User: The target is a DUF3263 domain-containing protein from Nocardia, possibly a single domain of it, and the binder is an antibody Fv. Where do they meet?

Target: MNRHENDILEFATAWAPYGGNDAEAFVRFGLSSREFHTRLLRLLCSPAARILANTTVARLRAQCVDRLEHR

Starting design: VH: QVQLVQSGAEVKKPGASVKVSCKGSGYFYTYVLLHWVRQAPGQRLEWIGEILTTVGYTKYNQKFKGRVTLTVDISASTAYMELSSLRSEDTAVYYCARYDQYQSFDIWGQGTLVTVSS VL: DVVMTQSPLSLPVTPGEPASISCRSSQSLVDSSGNNYLNWYLQKPGQSPQLLIYGGSNRFSGVPDRFSGSGSGTDFTLKISRVEAEDVGVYYCMQDFHDPPTFGQGTKVEIK

The two are predicted to dock like this:
């Protein structure tokens, strides 16, 4: 896992209690909501997820699915 | 029970392309990582790439970038690996495998032998 | 790429005796939380690989307790307390911490 991927996980974890922050994700990463949540979901399915609490992973997966199916 | 069933053995000439299918049973074909790995005769297993299903996001081993394409047909619950510009050293058994974030490759297809001979 | 080195490459065993397989990685496979990203697979003759051990020491569902994994960082061991005839095949270690994932050469376990 590289620094960019770690930054995505840290950002997503920080904003998870608020349901995410797509505007700030775009400002910080240059990624649209769909691009951001695609990359986040891949990380949550990868070994990178092992550094997160299970409840955080579940919350973030739900956020990703919601964004990817409803945007 | 979750299973991955791959297409049958293929014999190809150098320069041709091959497309191997991997059909899943059960619920797992949405939002999962599906990987492709190969094993040439007498060689170690070698990672080819991965695809995040439904979304279609791919990553490839740099060794194969430009020659490999991974796709998924969600309605058919089937993933595909296409390898172009085949060489004799591409002769191998090709596997699809589901990746679990905690347990690594926990489900494997039965393998597909691809033989490249002139 | 991370190089995974197994020893021995060939391991003839007598049924009922223990077996031990070593795996060494060229880079550390442990994260800051202590998770090890080392997995063990068995490929029985004519079959696809099957998961035995994940995360260094955790047995996968259905794997007999005669199989155990240990080690951390760069040095890992798979042990079989009492080898049975069904245990023959090629054992591989695999790391999934560094991109790309890489496998060891394999250790062929066979009945002598």
């Amino acid at each position: 896992m590289n620094r960019h991927e770690n930054d995505i996980l840290e950002f997503a974890t920080a904003w998870a209690p608020y349901g995410g922050n797509d505007a700030e994700a775009f400002v910080r990463f240059g990624l649209s909501s769909r691009e951001f949540h695609t990359r986040l979901l891949r990380l949550l399915c990868s070994p990178a997820a092992r550094i997160l609490a299970n409840t955080t992973v579940a919350r973030l997966r739900a956020q990703c699915v919601d964004r990817l199916e409803h945007r | 029970q979750v299973q991955l069933v791959q297409s049958g053995a293929e014999v190809k000439k150098p320069g041709a392309s091959v497309k191997v299918s991997c059909k899943g049973s059960g619920y797992f074909y949405t939002y999962v990582l599906l990987h492709w790995v190969r094993q040439a005769p007498g060689q170690r297993l070698e990672w080819i790439g991965e695809i995040l299903t439904t979304v279609g996001y791919t990553k490839y081993n740099q060794k194969f970038k430009g020659r490999v394409t991974l796709t998924v047909d969600i309605s058919a619950s089937t993933a595909y690996m296409e390898l172009s510009s085949l060489r004799s050293e591409d002769t191998a058994v090709y596997y699809c495998a589901r990746y679990d974030q905690y347990q690594s490759f926990d489900i494997w297809g039965q393998g597909t032998l691809v033989t490249v001979s002139s | 790429d991370v190089v995974m080195t197994q020893s021995p490459l060939s391991l003839p065993v007598t049924p009922g005796e223990p077996a031990s397989i070593s795996c060494r990685s060229s880079q550390s496979l442990v994260d800051s939380s202590g998770n090890n990203y080392l997995n063990w697979y068995l490929q029985k003759p004519g079959q696809s690989p099957q998961l035995l051990i994940y995360g260094g020491s955790n047995r996968f569902s259905g794997v007999p307790d005669r199989f155990s994994g240990s080690g951390s960082g760069t040095d890992f061991t798979l042990k079989i307390s009492r080898v049975e005839a069904e245990d023959v095949g090629v054992y591989y270690c695999m790391q999934d911490f560094h991109d790309p994932p890489t496998f060891g050469q394999g250790t062929k376990v066979e009945i002598k």

Model: The site is mostly helical. Target L41, C45 and P47 offer nonpolar surface, flanked by R42 and R50, which form salt bridges with heavy E50 and light D96 respectively. Every structure here, and every gain, loss or tie, is computed rather than measured.

Binder residues are labelled heavy or light, and the rest are the target's. Numbering is sequential along each chain. Each trial builds on the incumbent, the best design so far.

User: In trial 1, is heavy L52Y with light N35W expected to keep, gain or lose binding?

Model: It is likely to lose a great deal. Heavy L52 in CDR-H2 rests against L41 and R42, while light N35 in CDR-L1 only grazes R50. With both enlarged to aromatics, the antibody cannot be placed reliably, so no contacts explain the loss. The starting design remains the incumbent.

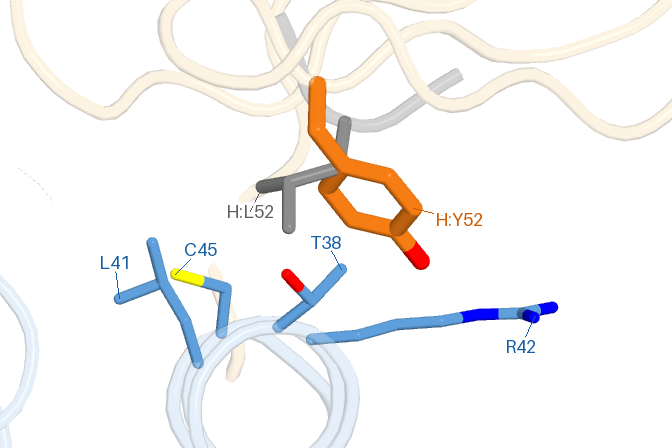
Heavy L52Y beside target L41 and R42, with the old side chain gray, the new one orange and target residues blue. Each close-up shows one of several predicted models, with close polar atoms joined by dashes; the description keeps to bonds found in a majority of the models.

User: Rate heavy Y99E/Q101T for trial 2: helps, hurts, or neutral?

Model: It is predicted to hurt badly and is dropped. In CDR-H3, heavy Y99 covers S46 and P47, and heavy Q101 lies against C45, S46 and A49. The variant has no dependable bound structure. Burying a carboxylate beside proline may be costly, though this trial cannot separate the mutations.

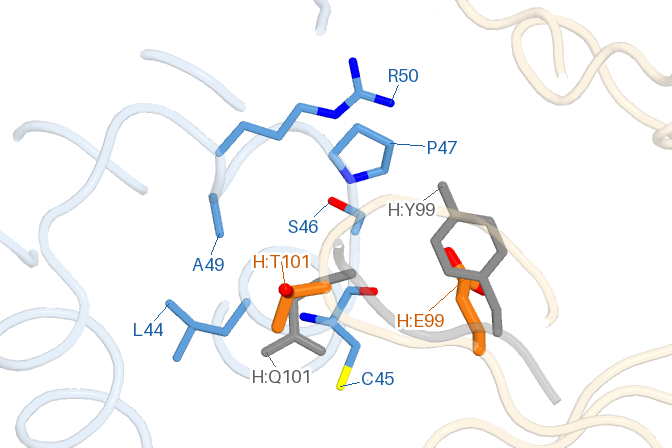
Heavy Y99E/Q101T with target C45, S46, P47 and R50.

User: After heavy Q103V with light D96E in trial 3, does the antibody bind more or less tightly?

Model: More tightly, by prediction, and this becomes the incumbent. Heavy 103 in CDR-H3 merely brushes R50 as either residue. Light E96 in CDR-L3 keeps the aspartate's contact with P47 and salt bridge to R50. Its extra methylene may ease that pairing, but the contacts at these positions do not explain the gain.

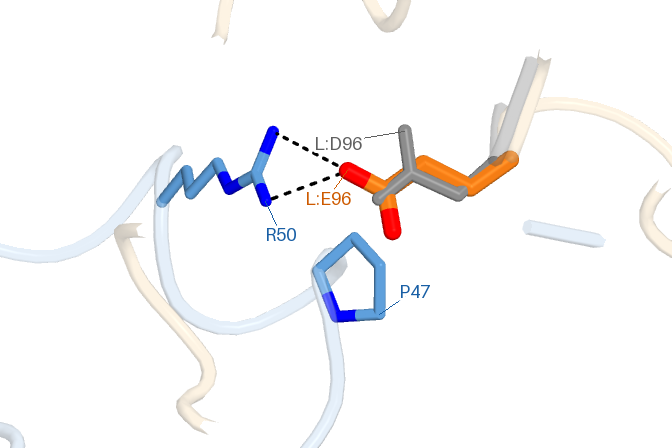
Light D96E with target P47 and R50.

User: Suppose trial 4 introduces heavy Y57L/Y102G with light Y37T. What happens to binding?

Model: It is expected to weaken sharply, so the incumbent stays. Heavy Y57 in CDR-H2 leans on T38 and R42, whereas leucine hardly reaches T38. Heavy Y102 in CDR-H3 packs against R50 and hydrogen-bonds to N54, whereas glycine offers just a backbone bond to R50. Light Y37 in CDR-L1 covers P47 and R50, and threonine holds neither. Removing these broad rings plausibly leaves too little packing.

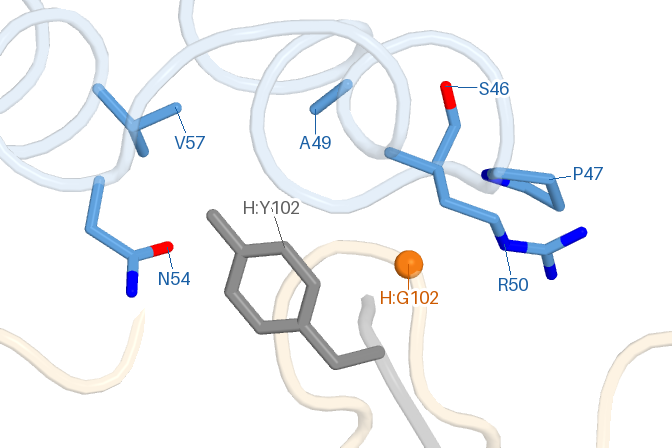
Heavy Y102G with target R50, N54 and V57.

User: In trial 5, does heavy Y99I/S104Q enhance binding?

Model: No, it reduces predicted binding and is set aside. In the incumbent, heavy Y99 lies on S46 and P47 and hydrogen-bonds to R50, but isoleucine only skims C45. Heavy 104, also in CDR-H3, loses a faint touch on R50. A new salt bridge from heavy D100 to R61 apparently does not compensate.

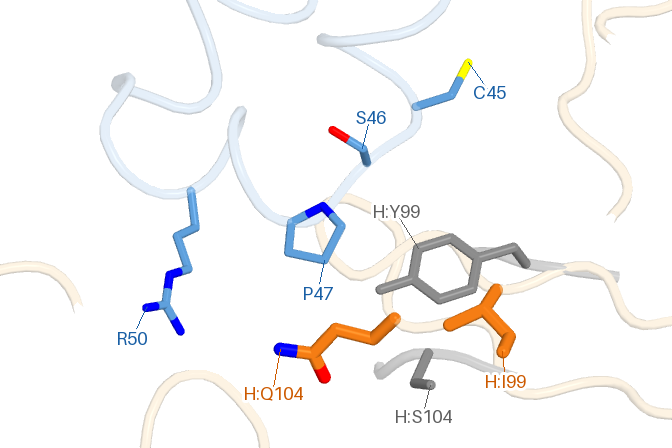
Heavy Y99I/S104Q with target C45, S46, P47 and R50.

User: For trial 6, should heavy L52Q/Y102V with light F97R keep, gain or lose binding?

Model: A loss is predicted, leaving the incumbent in place. Polar heavy Q52 retains L41 but lets go of R42. Heavy V102 has only a backbone bond to R50, without tyrosine's packing or its bond to N54. Light 97 in CDR-L3 scarcely meets M1 either way, so the heavy mutations seem the likelier cause.

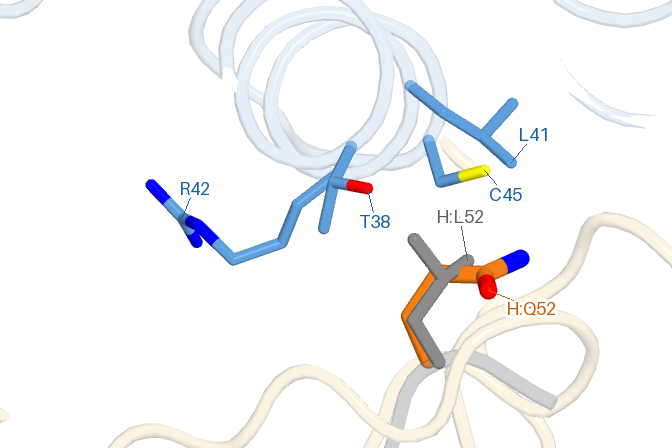
Heavy L52Q with target T38, L41, R42 and C45.

User: How does trial 7, heavy K59W with light Y37W, rate: helpful, harmful or neutral?

Model: Very harmful in the prediction, so neither is kept. Heavy K59 in CDR-H2 sits near the like-charged R42, and tryptophan replaces that repulsion with packing. However, heavy L52 and Y57 both lose R42. Light W37 keeps P47 and reaches M1 and A48 but leaves R50. The bulky indoles may win their contacts by displacing more useful ones.

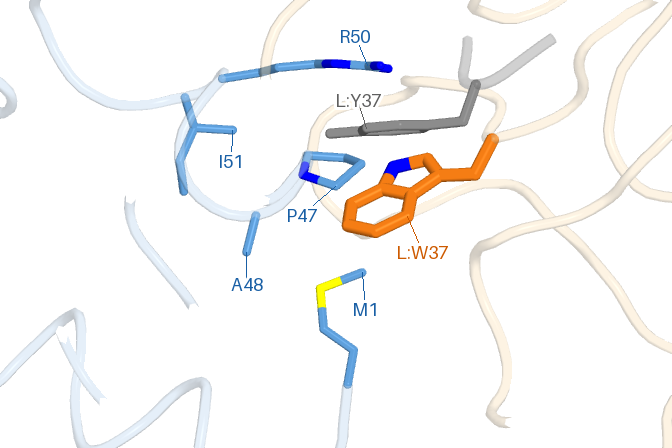
Light Y37W with target M1, P47, A48 and R50.

User: With heavy Y102G and light Y37L in trial 8, is binding tighter or looser?

Model: Looser, as modelled, and the incumbent stands. Heavy G102 again offers only a backbone bond to R50 and nothing to N54. Light L37 holds P47 but misses R50. That arginine thus loses both neighboring tyrosines, whose flat rings probably suit its long chain and planar charged tip.

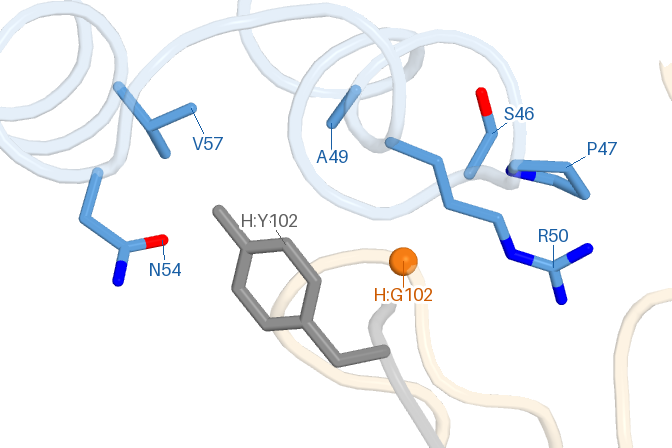
Heavy Y102G with target A49, R50 and N54.

User: If trial 9 brings in heavy L33F with light Y37V, what becomes of binding?

Model: It is predicted to fall steeply, and both are discarded. Heavy L33 in CDR-H1 sits on C45 and S46. Phenylalanine meets R42 and C45 instead, while heavy L52 loses R42, which suggests crowding. Light V37 touches P47 but, like leucine, gives up R50. Either mutation could be responsible.

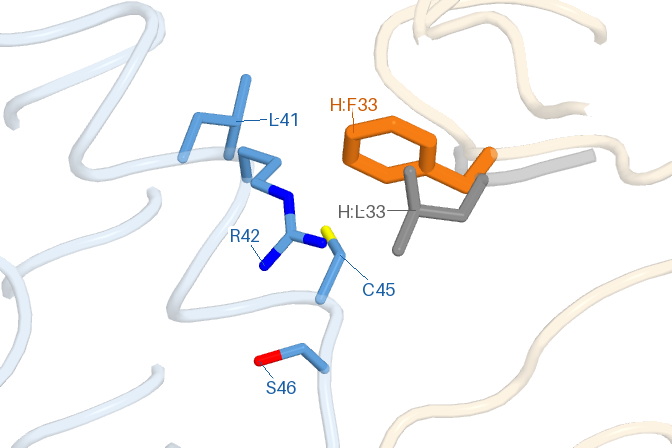
Heavy L33F with target R42, C45 and S46.

User: Does heavy Y99F/Q101T strengthen binding in trial 10?

Model: Yes, computed binding improves, and both join the incumbent. Heavy F99 gives up the hydrogen bond to R50 but still covers S46 and P47. Heavy T101 keeps glutamine's C45 contact and backbone bond to R50, and trades packing on S46 and A49 for hydrogen bonds to the backbone of L44 and C45. A short hydroxyl-bearing side chain may pin the loop there. Trial 2 has the same threonine, which points to heavy E99 as the problem in that pair.

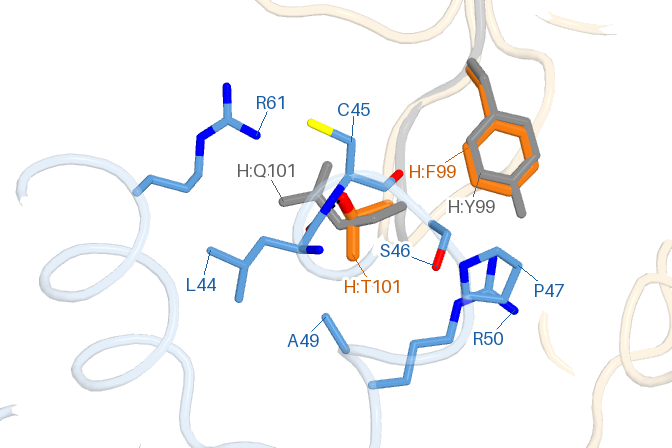
Heavy Y99F/Q101T with target L44, C45, S46, P47 and R50.

User: Is trial 11, heavy Y31R/L33D/Y102W, expected to keep, gain or lose binding?

Model: It is expected to lose heavily and goes no further. Heavy Y31 in CDR-H1 lies against L41, V65 and E69, with hydrogen bonds to R61 and E69. Heavy L33 covers C45 and S46, and heavy Y102 engages R50 and N54. The variant's placement is too uncertain to give new contacts. Putting charges against largely nonpolar surface is one possible cause.

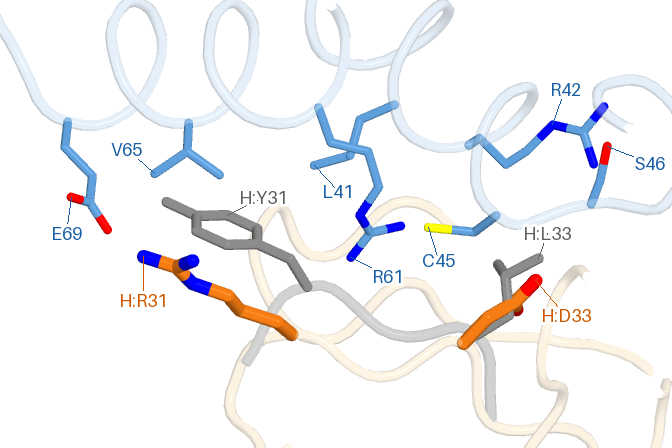
Heavy Y31R/L33D, laid onto the earlier design's pose, with target L41, C45, V65 and E69.

User: Rate trial 12, heavy T54A/T58A with light P101F: does it help, hurt or do neither?

Model: It helps, according to the prediction, and all three carry forward. Heavy 54 and 58 in CDR-H2 have no lasting target contact before or after. Light P101 in CDR-L3 has none either, but phenylalanine reaches P47. Aromatic faces pack well on proline, making this a plausible source of the gain, although the alanines may act indirectly.

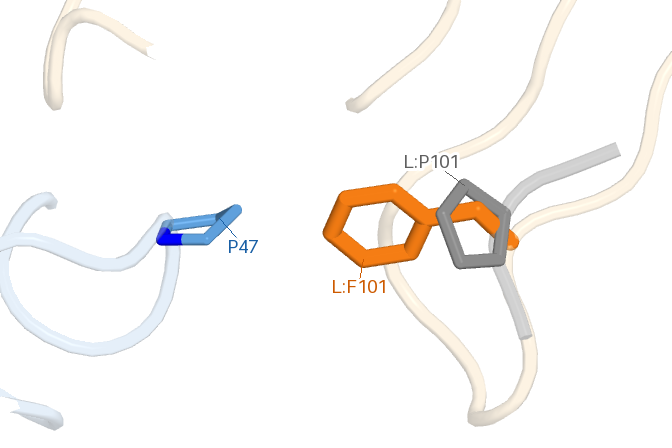
Light P101F with target P47.

User: After heavy L52Y/Y102F in trial 13, is the target held more or less firmly?

Model: Far less firmly, as computed, so the incumbent is unchanged. Heavy Y52 still meets L41 and R42. Heavy F102 lies against R50, N54 and V57 but lacks the hydrogen bond to N54. Elsewhere, heavy Y57 loses T38, light E96 loses P47, and the incumbent's salt bridge from heavy K59 to E5 disappears. Heavy L52Y also features in trial 1, so its bulk is suspect, but neither trial isolates it.

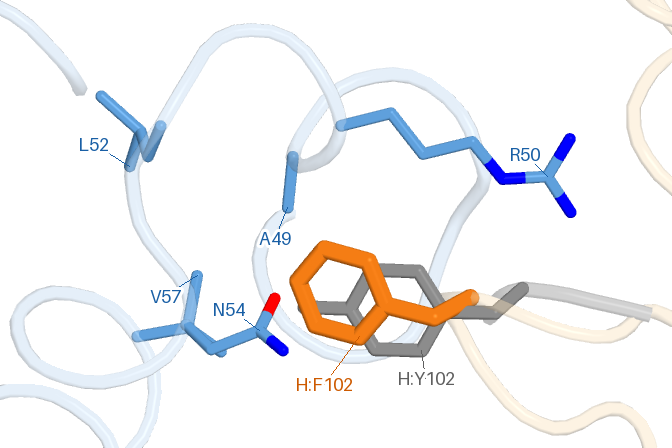
Heavy Y102F with target R50, N54 and V57.

User: Suppose heavy F99I and light E96D go in for trial 14. How does binding respond?

Model: It is expected to weaken, and neither is adopted. Heavy I99 keeps P47 but loses S46, perhaps because a branched side chain covers less than a ring. Light D96 preserves the P47 contact and R50 salt bridge, though it reverses part of trial 3 and may share the blame.

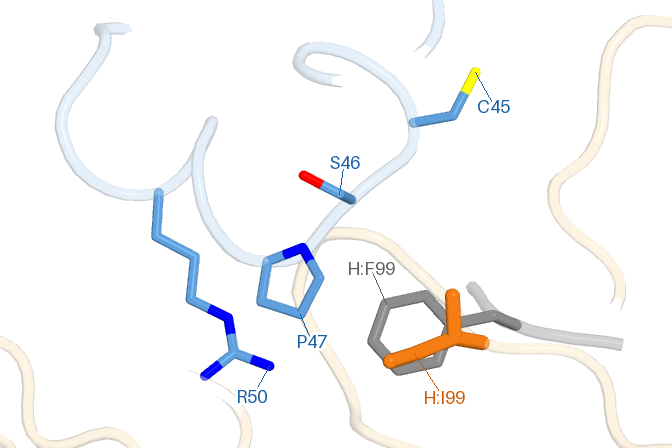
Heavy F99I with target C45, S46, P47 and R50.

User: In trial 15, does heavy L33I/F99L/Y102G improve binding?

Model: No, predicted binding drops greatly, and the incumbent holds. Heavy I33 keeps C45 but exchanges S46 for R42. Heavy L99 leaves S46 and P47 for a glancing touch on C45, and heavy G102 loses N54 and hardly meets R50. Heavy T101 also loses its hydrogen bonds to C45 and R50, suggesting that CDR-H3 as a whole loosens.

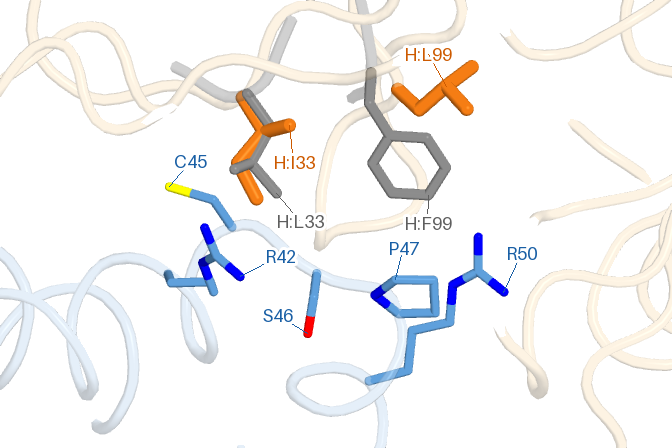
Heavy L33I/F99L with target R42, C45, S46 and P47.

User: Would heavy F99L/T101P in trial 16 keep, gain or lose binding?

Model: It is predicted to keep about the same binding, so the incumbent is retained. Here heavy L99 covers S46 and P47, just as phenylalanine does. Heavy P101 loses threonine's bonds to the L44 and C45 backbone, but rests on C45 and S46 and keeps the backbone bond to R50. Proline's rigidity, or added packing by heavy L33, L52 and Y102, may compensate.

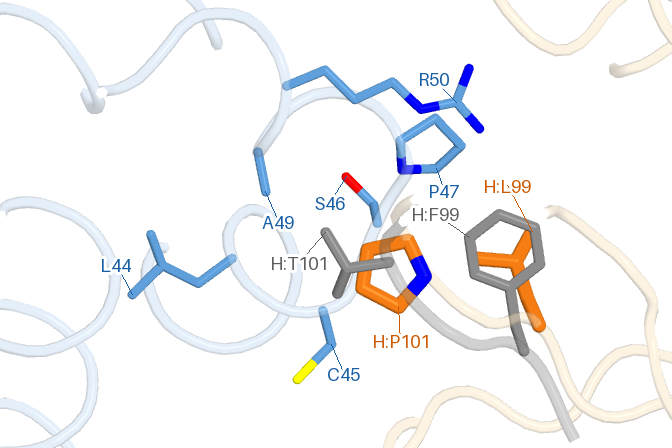
Heavy F99L/T101P with target L44, C45, S46, P47 and R50.

User: Which design is best overall?

Model: The one from trial 12, which is predicted to bind far better than the start and has a confidently modelled interface. It carries heavy T54A/T58A/Y99F/Q101T/Q103V and light D96E/P101F.

Final design: VH: QVQLVQSGAEVKKPGASVKVSCKGSGYFYTYVLLHWVRQAPGQRLEWIGEILTAVGYAKYNQKFKGRVTLTVDISASTAYMELSSLRSEDTAVYYCARFDTYVSFDIWGQGTLVTVSS VL: DVVMTQSPLSLPVTPGEPASISCRSSQSLVDSSGNNYLNWYLQKPGQSPQLLIYGGSNRFSGVPDRFSGSGSGTDFTLKISRVEAEDVGVYYCMQEFHDPFTFGQGTKVEIK

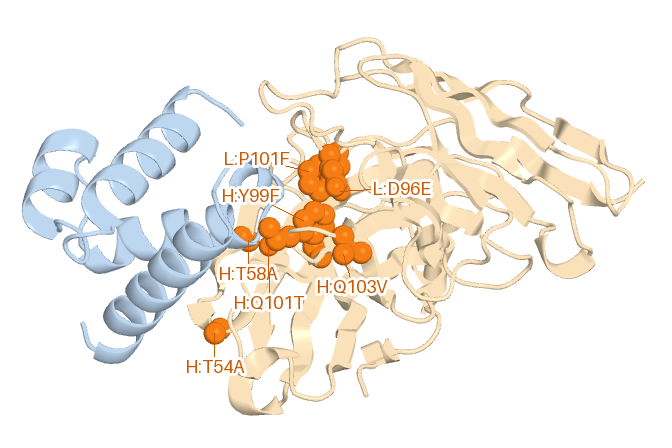
The final complex, with the target pale blue, the binder pale orange and side chains that differ from the start as orange spheres.

User: What does this target want from a binder?

Model: The mutations come in groups, so individual preferences are inferred. The predictions favor nonpolar cover over C45, S46 and P47, from leucine at heavy 33 and phenylalanine at heavy 99 and light 101. Threonine at heavy 101 adds hydrogen bonds to the target backbone, although proline there with leucine at heavy 99 does about as well.

Around R50, they favor an acid at light 96, preferably glutamate, and tyrosines at light 37 and heavy 102, the latter also bonding to N54. Around R42, they favor keeping heavy L52 and Y57 beside the salt bridge from heavy E50, which no trial alters. Heavy Y31 extends the interface to V65 and E69.

They disfavor charges at heavy 31, 33 and 99, isoleucine at heavy 99, extra bulk at heavy 33, 52 and 59, and replacing either tyrosine beside R50. A larger side chain looks most promising where it reaches the target without dislodging its neighbors.